# Substitutions in a minibinder against a nuclear transport factor 2 family protein

The target was a nuclear transport factor 2 family protein from Actinomycetes, or possibly one domain of it.

Target sequence: MTVLDTAKQLFERWAANDPAGLRELLTDDATLVLPLSADGSPEPFYTFTGVDGVLAYMQGAMANLPQIRFVNQQWHVSDDARYVHLHADGDMVAKTGAPYRNTYVYRLTFRDGRIAAIDEYANPVAWTKLGL

Starting binder sequence: MSETERVRVEGATVFMDREELADGVIAWSVVIEIPEGDDDYAYFFLTPRDTRGLSRDEVIELSREIIREARAR

Every structure, and every verdict on whether binding rose, fell or held, was computed rather than measured.

## Step 1: S2R+F45T

S2R+F45T left a much weaker predicted binder and was dropped. Binder S2, in the N-terminal loop, had only grazed target T49, whereas binder F45, on strand 4, had rested against target Y46, Y57, G60 and W127. The variant could not be placed reliably. Trading a large ring for a small polar group in those aromatic surroundings was the likelier cause, though neither substitution was tested alone.

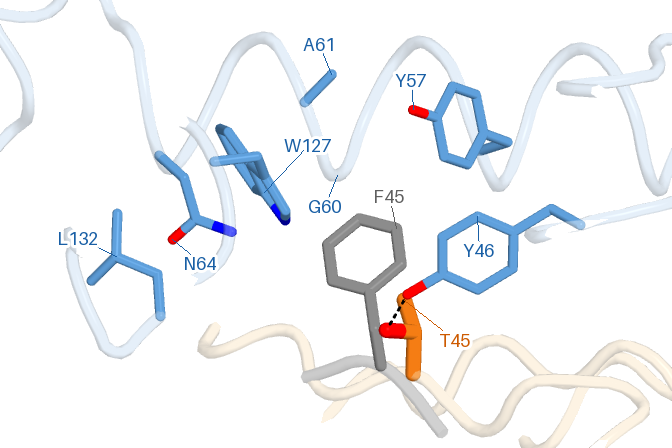
F45T near target Y46, Y57, G60 and W127, with the old side chain gray, the new one orange and target residues blue. Here and below, any dashes link polar atoms that lie close in one sampled model; the description keeps to bonds found in a majority of the models.

## Step 2: R49P

With the working design as the baseline, R49P lowered predicted affinity and was not kept. Binder R49, in the loop after strand 4, had lain against target D39. Proline removed a positive charge beside that acid and restricted the backbone directly after binder P48. With no dependable model of the complex, the cause stayed uncertain.

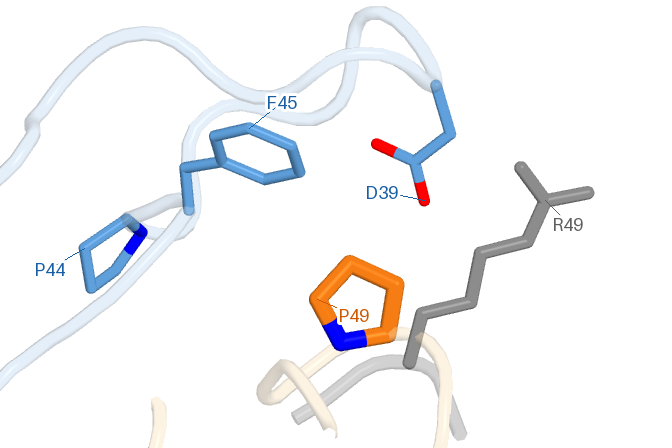
R49P with target D39, P44 and F45.

## Step 3: F15Q

Relative to the working design, F15Q made the predicted interaction far weaker and was discarded. Binder F15, on strand 2, had covered A56 on a target helix, and the variant found no convincing placement. A flexible, polar glutamine was probably a poor cover for the alanine methyl group, although the ring may also have supported the binder's own fold.

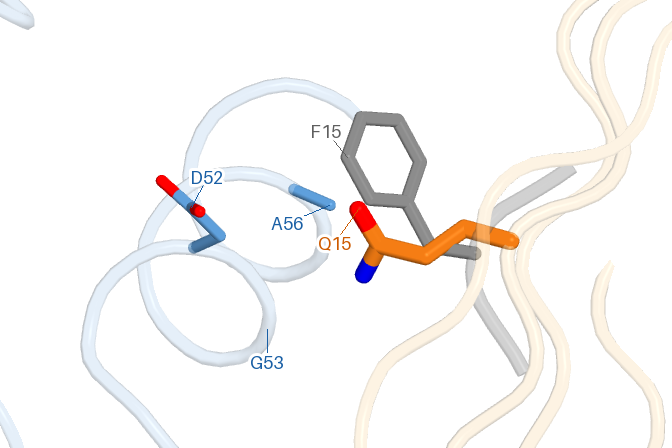
F15Q with target D52, G53 and A56.

## Step 4: A22G

With A22G in place, the binder was predicted to bind about as before, and alanine stayed. This binder loop residue hydrogen-bonded to target E43 through its backbone, which glycine did too, so the methyl group appeared dispensable.

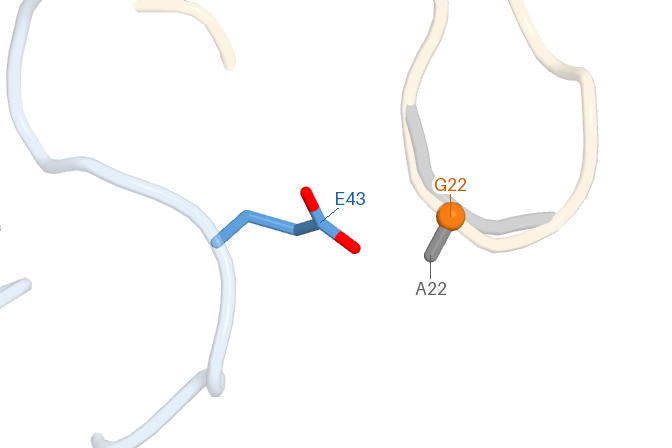
A22G with target E43.

## Step 5: Y43F+F45G

The Y43F+F45G change seemed to hurt predicted binding and was rejected. On binder strand 4, F43 kept the tyrosine's contacts with target G60 and A63 but lost Q59. G45 gave up the ring's packing and merely brushed target Y46 and L132. Elsewhere, binder A22 lost its bond to target E43, and binder D23 replaced E19 as the acid near that glutamate. The space vacated at position 45 plausibly outweighed new packing by binder S29 and V31, but the tyrosine substitution may have contributed.

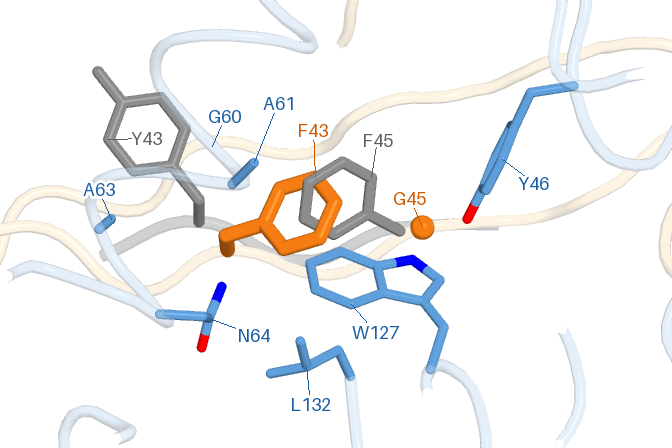
Y43F+F45G with target Y46, G60, A63, W127 and L132.

## Step 6: P48K

The modelled interface after P48K was plausibly more stable, and the variant became the working design. Binder P48, just past strand 4, had made only glancing contact with target P44, F45 and Y46. Lysine formed a hydrogen bond to target T47. Binder E19 also no longer sat close to the like charge of target E43, although binder A22 lost its backbone bond there. The new bond, reduced repulsion and a freer backbone could each have helped.

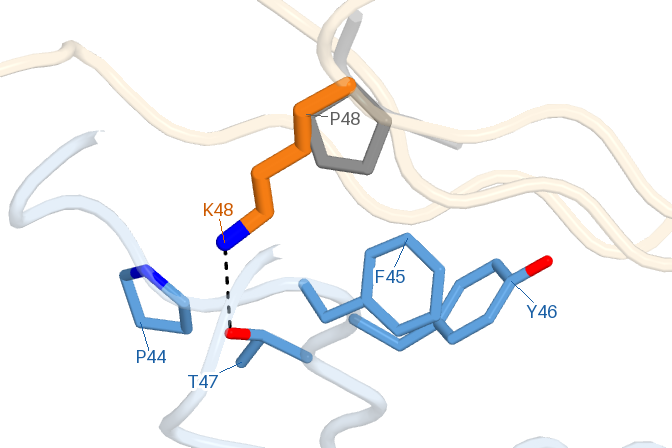
P48K with target P44, F45, Y46 and T47.

## Step 7: E3K

E3K left an about equally good predicted binder and was not retained. Either side chain at this N-terminal position only skimmed target T49, which probably explained why reversing the charge mattered little. Binder D17 lost a hydrogen bond to target T49 at no evident cost.

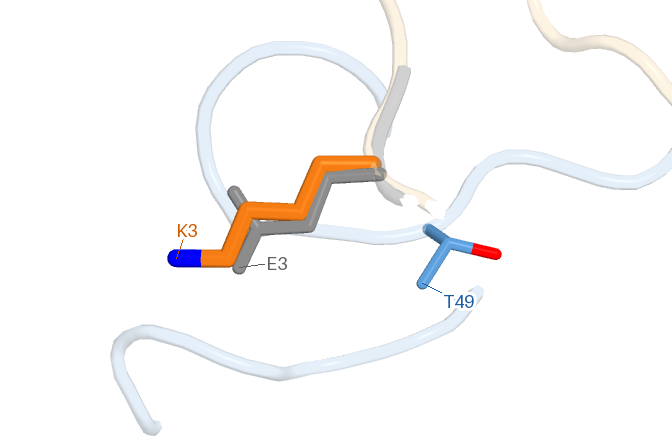
E3K with target T49.

## Step 8: S29F+K48Q

Against the working design, S29F+K48Q sharply lowered predicted affinity and was dropped. Binder S29, on strand 3, had hydrogen-bonded to the backbone of target T47. Phenylalanine spread across target F45 through F48 but could not make that bond. Binder Q48 bonded to target D39 instead of T47, while binder D17 and E19 lost hydrogen bonds to target T49 and T47, respectively. The pair apparently disrupted the polar network along this target strand, and extra packing did not compensate.

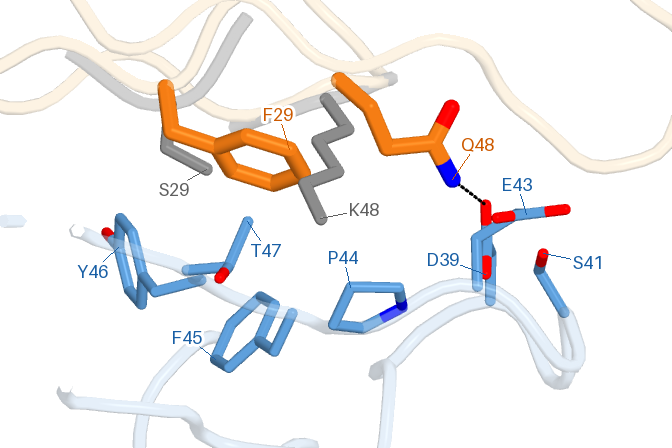
S29F+K48Q with target D39, F45, Y46 and T47.

## Step 9: R49P

Relative to the working design, which now carried K48, R49P made the predicted interaction stronger and was carried forward. Binder R49 had formed a salt bridge with target D39. Proline gave that up but nestled against both D39 and target F45. Binder K48 gained packing and a backbone-to-backbone hydrogen bond with target F45, and binder M1 settled against target T49.

The same substitution had fared worse in step 2, when position 48 was also proline. A single proline may have held the loop in a useful shape that consecutive prolines could not adopt.

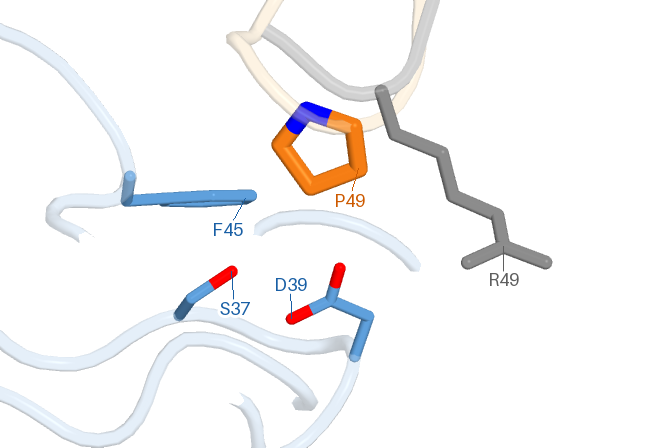
R49P with target S37, D39 and F45.

## Step 10: F45L

Once F45L was introduced, the binder was expected to bind about as before, and phenylalanine stayed. Leucine kept the contacts with target Y46, Y57 and G60 but not W127, and binder Y43 lost a backbone hydrogen bond to target N64. Alongside the paired threonine and glycine variants, this suggested that hydrophobic bulk mattered more here than aromaticity.

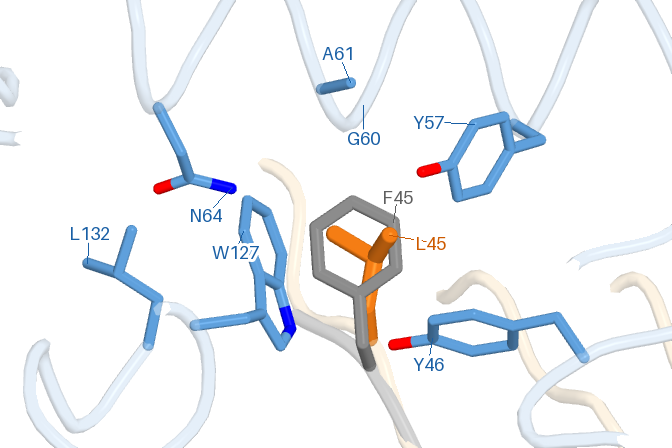
F45L with target Y46, Y57, G60, N64 and W127.

## Step 11: V31P+K48Y

The V31P+K48Y change seemed to hurt predicted binding badly and was discarded. Binder V31, on strand 3, had sat against target F48, A56 and Y57, while binder K48 had hydrogen-bonded to target F45 and T47. No trustworthy placement emerged for the variant. Proline lacks a backbone NH and could have distorted the strand, while tyrosine may have fitted the loop poorly. The two effects could not be separated.

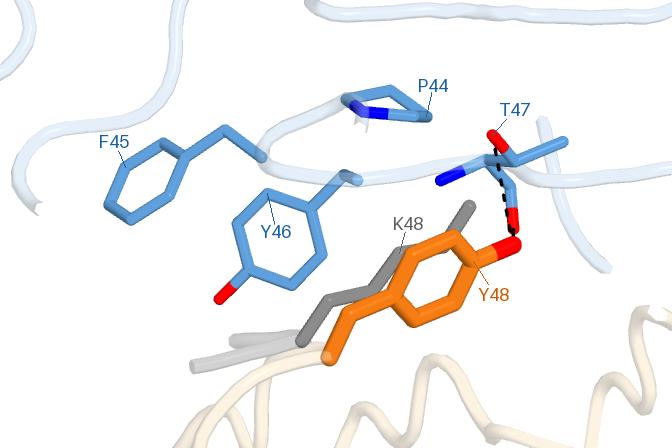
K48Y with target P44, F45, Y46 and T47.

## Step 12: A22R+T47N

The predicted interface after A22R+T47N was plausibly more stable, and both substitutions entered the working design. Binder R22 kept the backbone bond that alanine was then making to target E43, and added packing and a salt bridge with it. On binder strand 4, N47 lay against target F45 and Y46 just as threonine had. The charge pairing was the more visible explanation, but neither substitution was isolated.

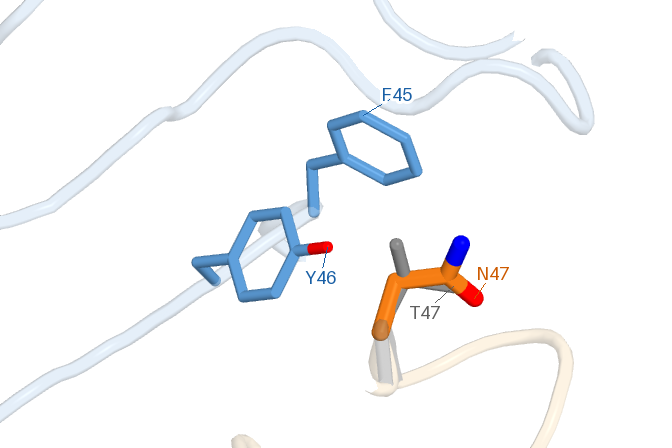
T47N with target F45 and Y46.

## Step 13: R6K

R6K left a binder predicted to be about as good and was not adopted. On binder strand 1, arginine had been only marginally in contact with target D52, whereas lysine formed a salt bridge with it. The new contact brought no clear gain, perhaps because water competes well for exposed charges.

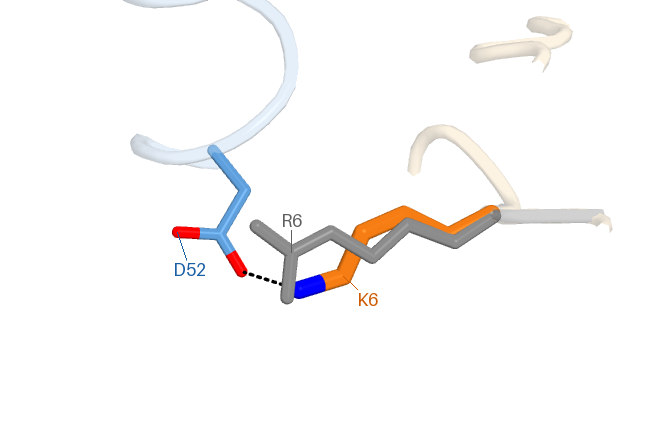
R6K with target D52.

## Step 14: S29G

With the working design as the baseline, S29G lowered predicted affinity and was rejected. Binder S29 had fitted against target Y46 and F48 and bonded to the T47 backbone. Glycine lost that bond and scarcely reached these residues. Binder K48 also lost its bond to target T47, while gaining contact with P44. Together with step 8, this pointed to a need for a small hydrogen-bonding side chain, though glycine may also have loosened the strand.

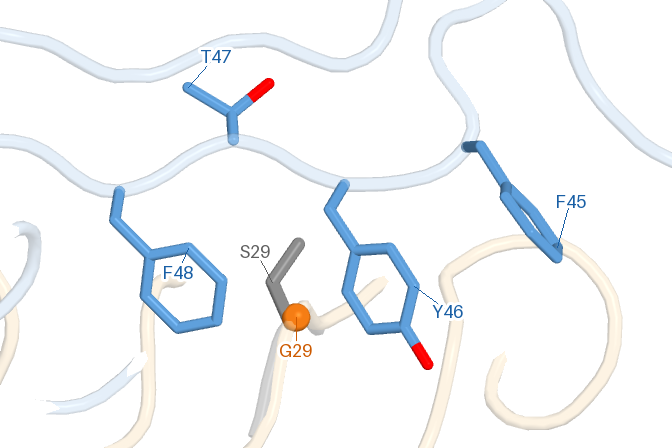
S29G with target F45, Y46, T47 and F48.

## Step 15: S2G

Relative to the working design, S2G made the predicted interaction neither clearly stronger nor weaker, and serine stayed. Both residues had only slight contact with target T49, so the serine hydroxyl at the binder's N-terminus apparently contributed little.

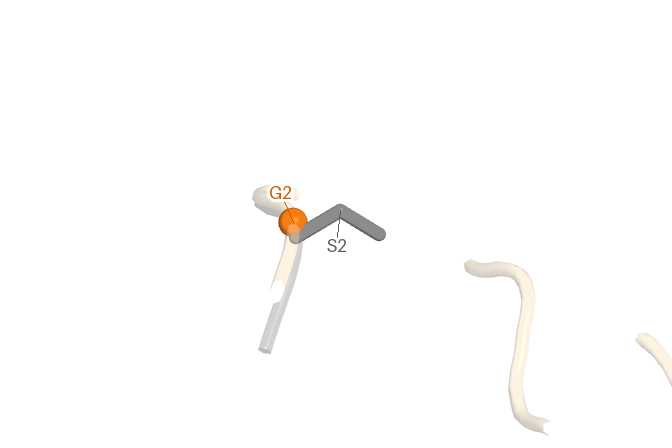
S2G, with no target residue close enough to be drawn.

## Step 16: F44Y

With F44Y installed, the binder was predicted to bind much as before, and the substitution was not kept. Although it lay between binder Y43 and F45, this position only grazed target L132 with either ring. Strand side chains alternate in direction, so it probably faced away from the main contact surface.

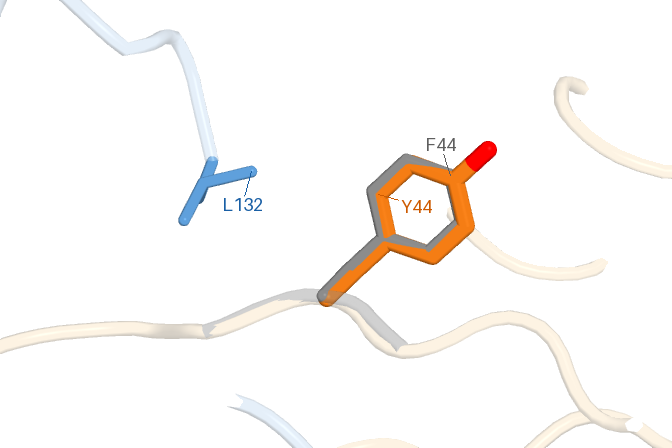
F44Y with target L132.

## Step 17: E3W

The E3W change seemed to do little to predicted binding and was set aside. Binder E3 had just reached target T49, whereas tryptophan lay across target D28, D29, T49 and G50. That largely polar patch may have offered a big hydrophobic ring little reward.

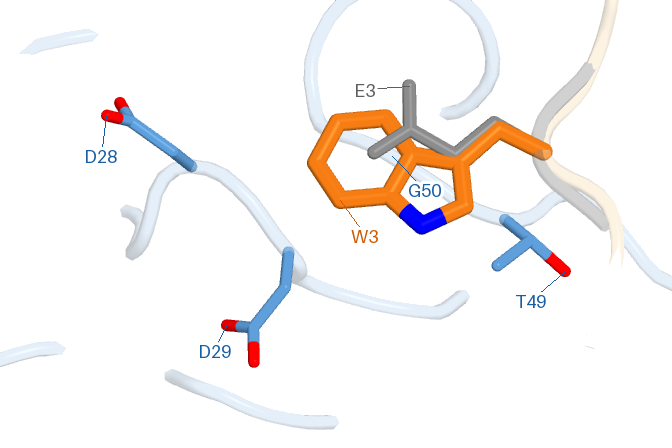
E3W with target D28, D29, T49 and G50.

## Step 18: L21S+K48F

The modelled interface after L21S+K48F was plausibly far less stable, and the pair was dropped. Binder S21, on strand 2, still touched target E43 as leucine had. Binder F48, however, lay against target D39, S41 and E43, abandoning the lysine's bonds to target F45 and T47. Binder R22 and Y43 lost backbone bonds to target E43 and N64, and binder V31 lost contact with target Y57, although binder N47 gained a bond to target Y46. The displaced residue 48 was a likely cause, but L21S could have shared responsibility.

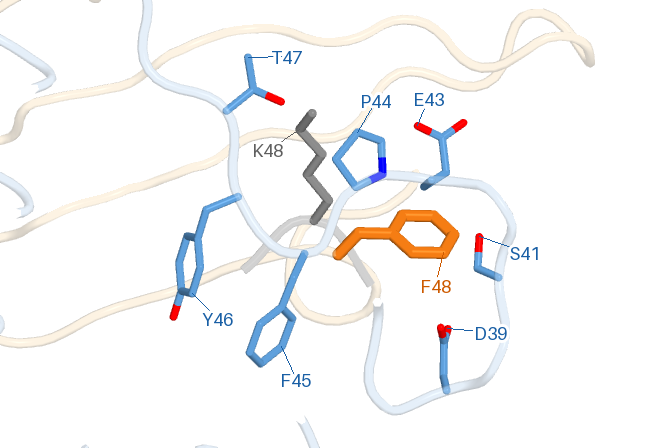
K48F with target D39, S41, E43, F45 and T47.

## Step 19: M1I

M1I left an about equally good predicted binder and was not retained. Methionine and isoleucine at the binder's first position both made only light contact with target T49, consistent with a tolerant chain end.

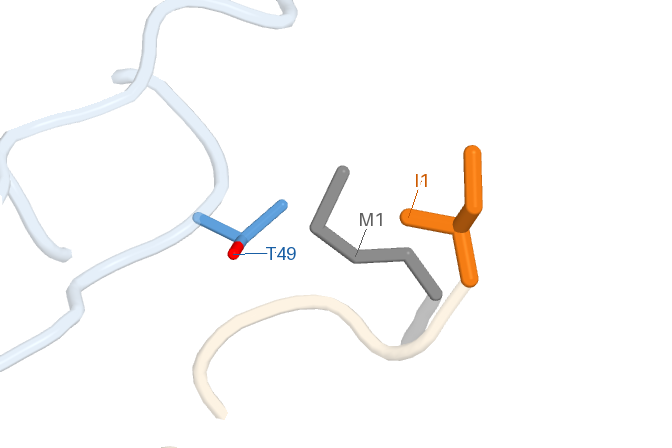
M1I with target T49.

## The final design and the target's preferences

The best design carried A22R+T47N+P48K+R49P. It was predicted to bind far better than the starting binder, with a confidently modelled interface.

Final binder sequence: MSETERVRVEGATVFMDREELRDGVIAWSVVIEIPEGDDDYAYFFLNKPDTRGLSRDEVIELSREIIREARAR

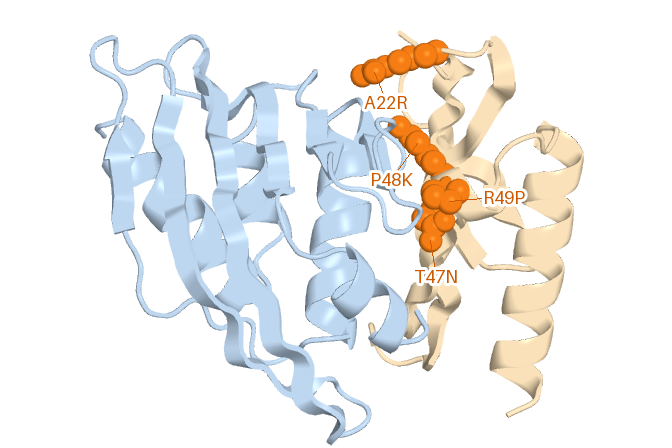
The final complex, with the target pale blue, the binder pale orange and side chains that differ from the start as orange spheres.

The predictions favored preserving hydrogen bonds along the target strand from F45 to T49. Binder T4 and D17 engaged target T49, while binder E19, S29 and K48 engaged target T47. T4, D17 and E19 were never varied, so their importance rested on contacts alone. Small, polar serine was preferred at binder position 29, and lysine followed by proline at 48 and 49. Every replacement of K48 fared much worse, though always alongside another substitution.

The predictions also favored hydrophobic cover for the target helix around A56, Y57 and G60, supplied by binder F15, V31, Y43 and F45. Position 45 accepted either phenylalanine or leucine. Arginine at binder position 22 complemented target E43, with the caveat that it arrived together with N47.

The computed results argued against glutamine at binder position 15, glycine at 29 and consecutive prolines at 48 and 49. Less directly, they discouraged small residues at 45, a bulky ring at 29 and proline at 31. Single substitutions at binder positions 1, 2, 3, 6 and 44 offered no clear predicted gain, even when they added a salt bridge or more contact surface.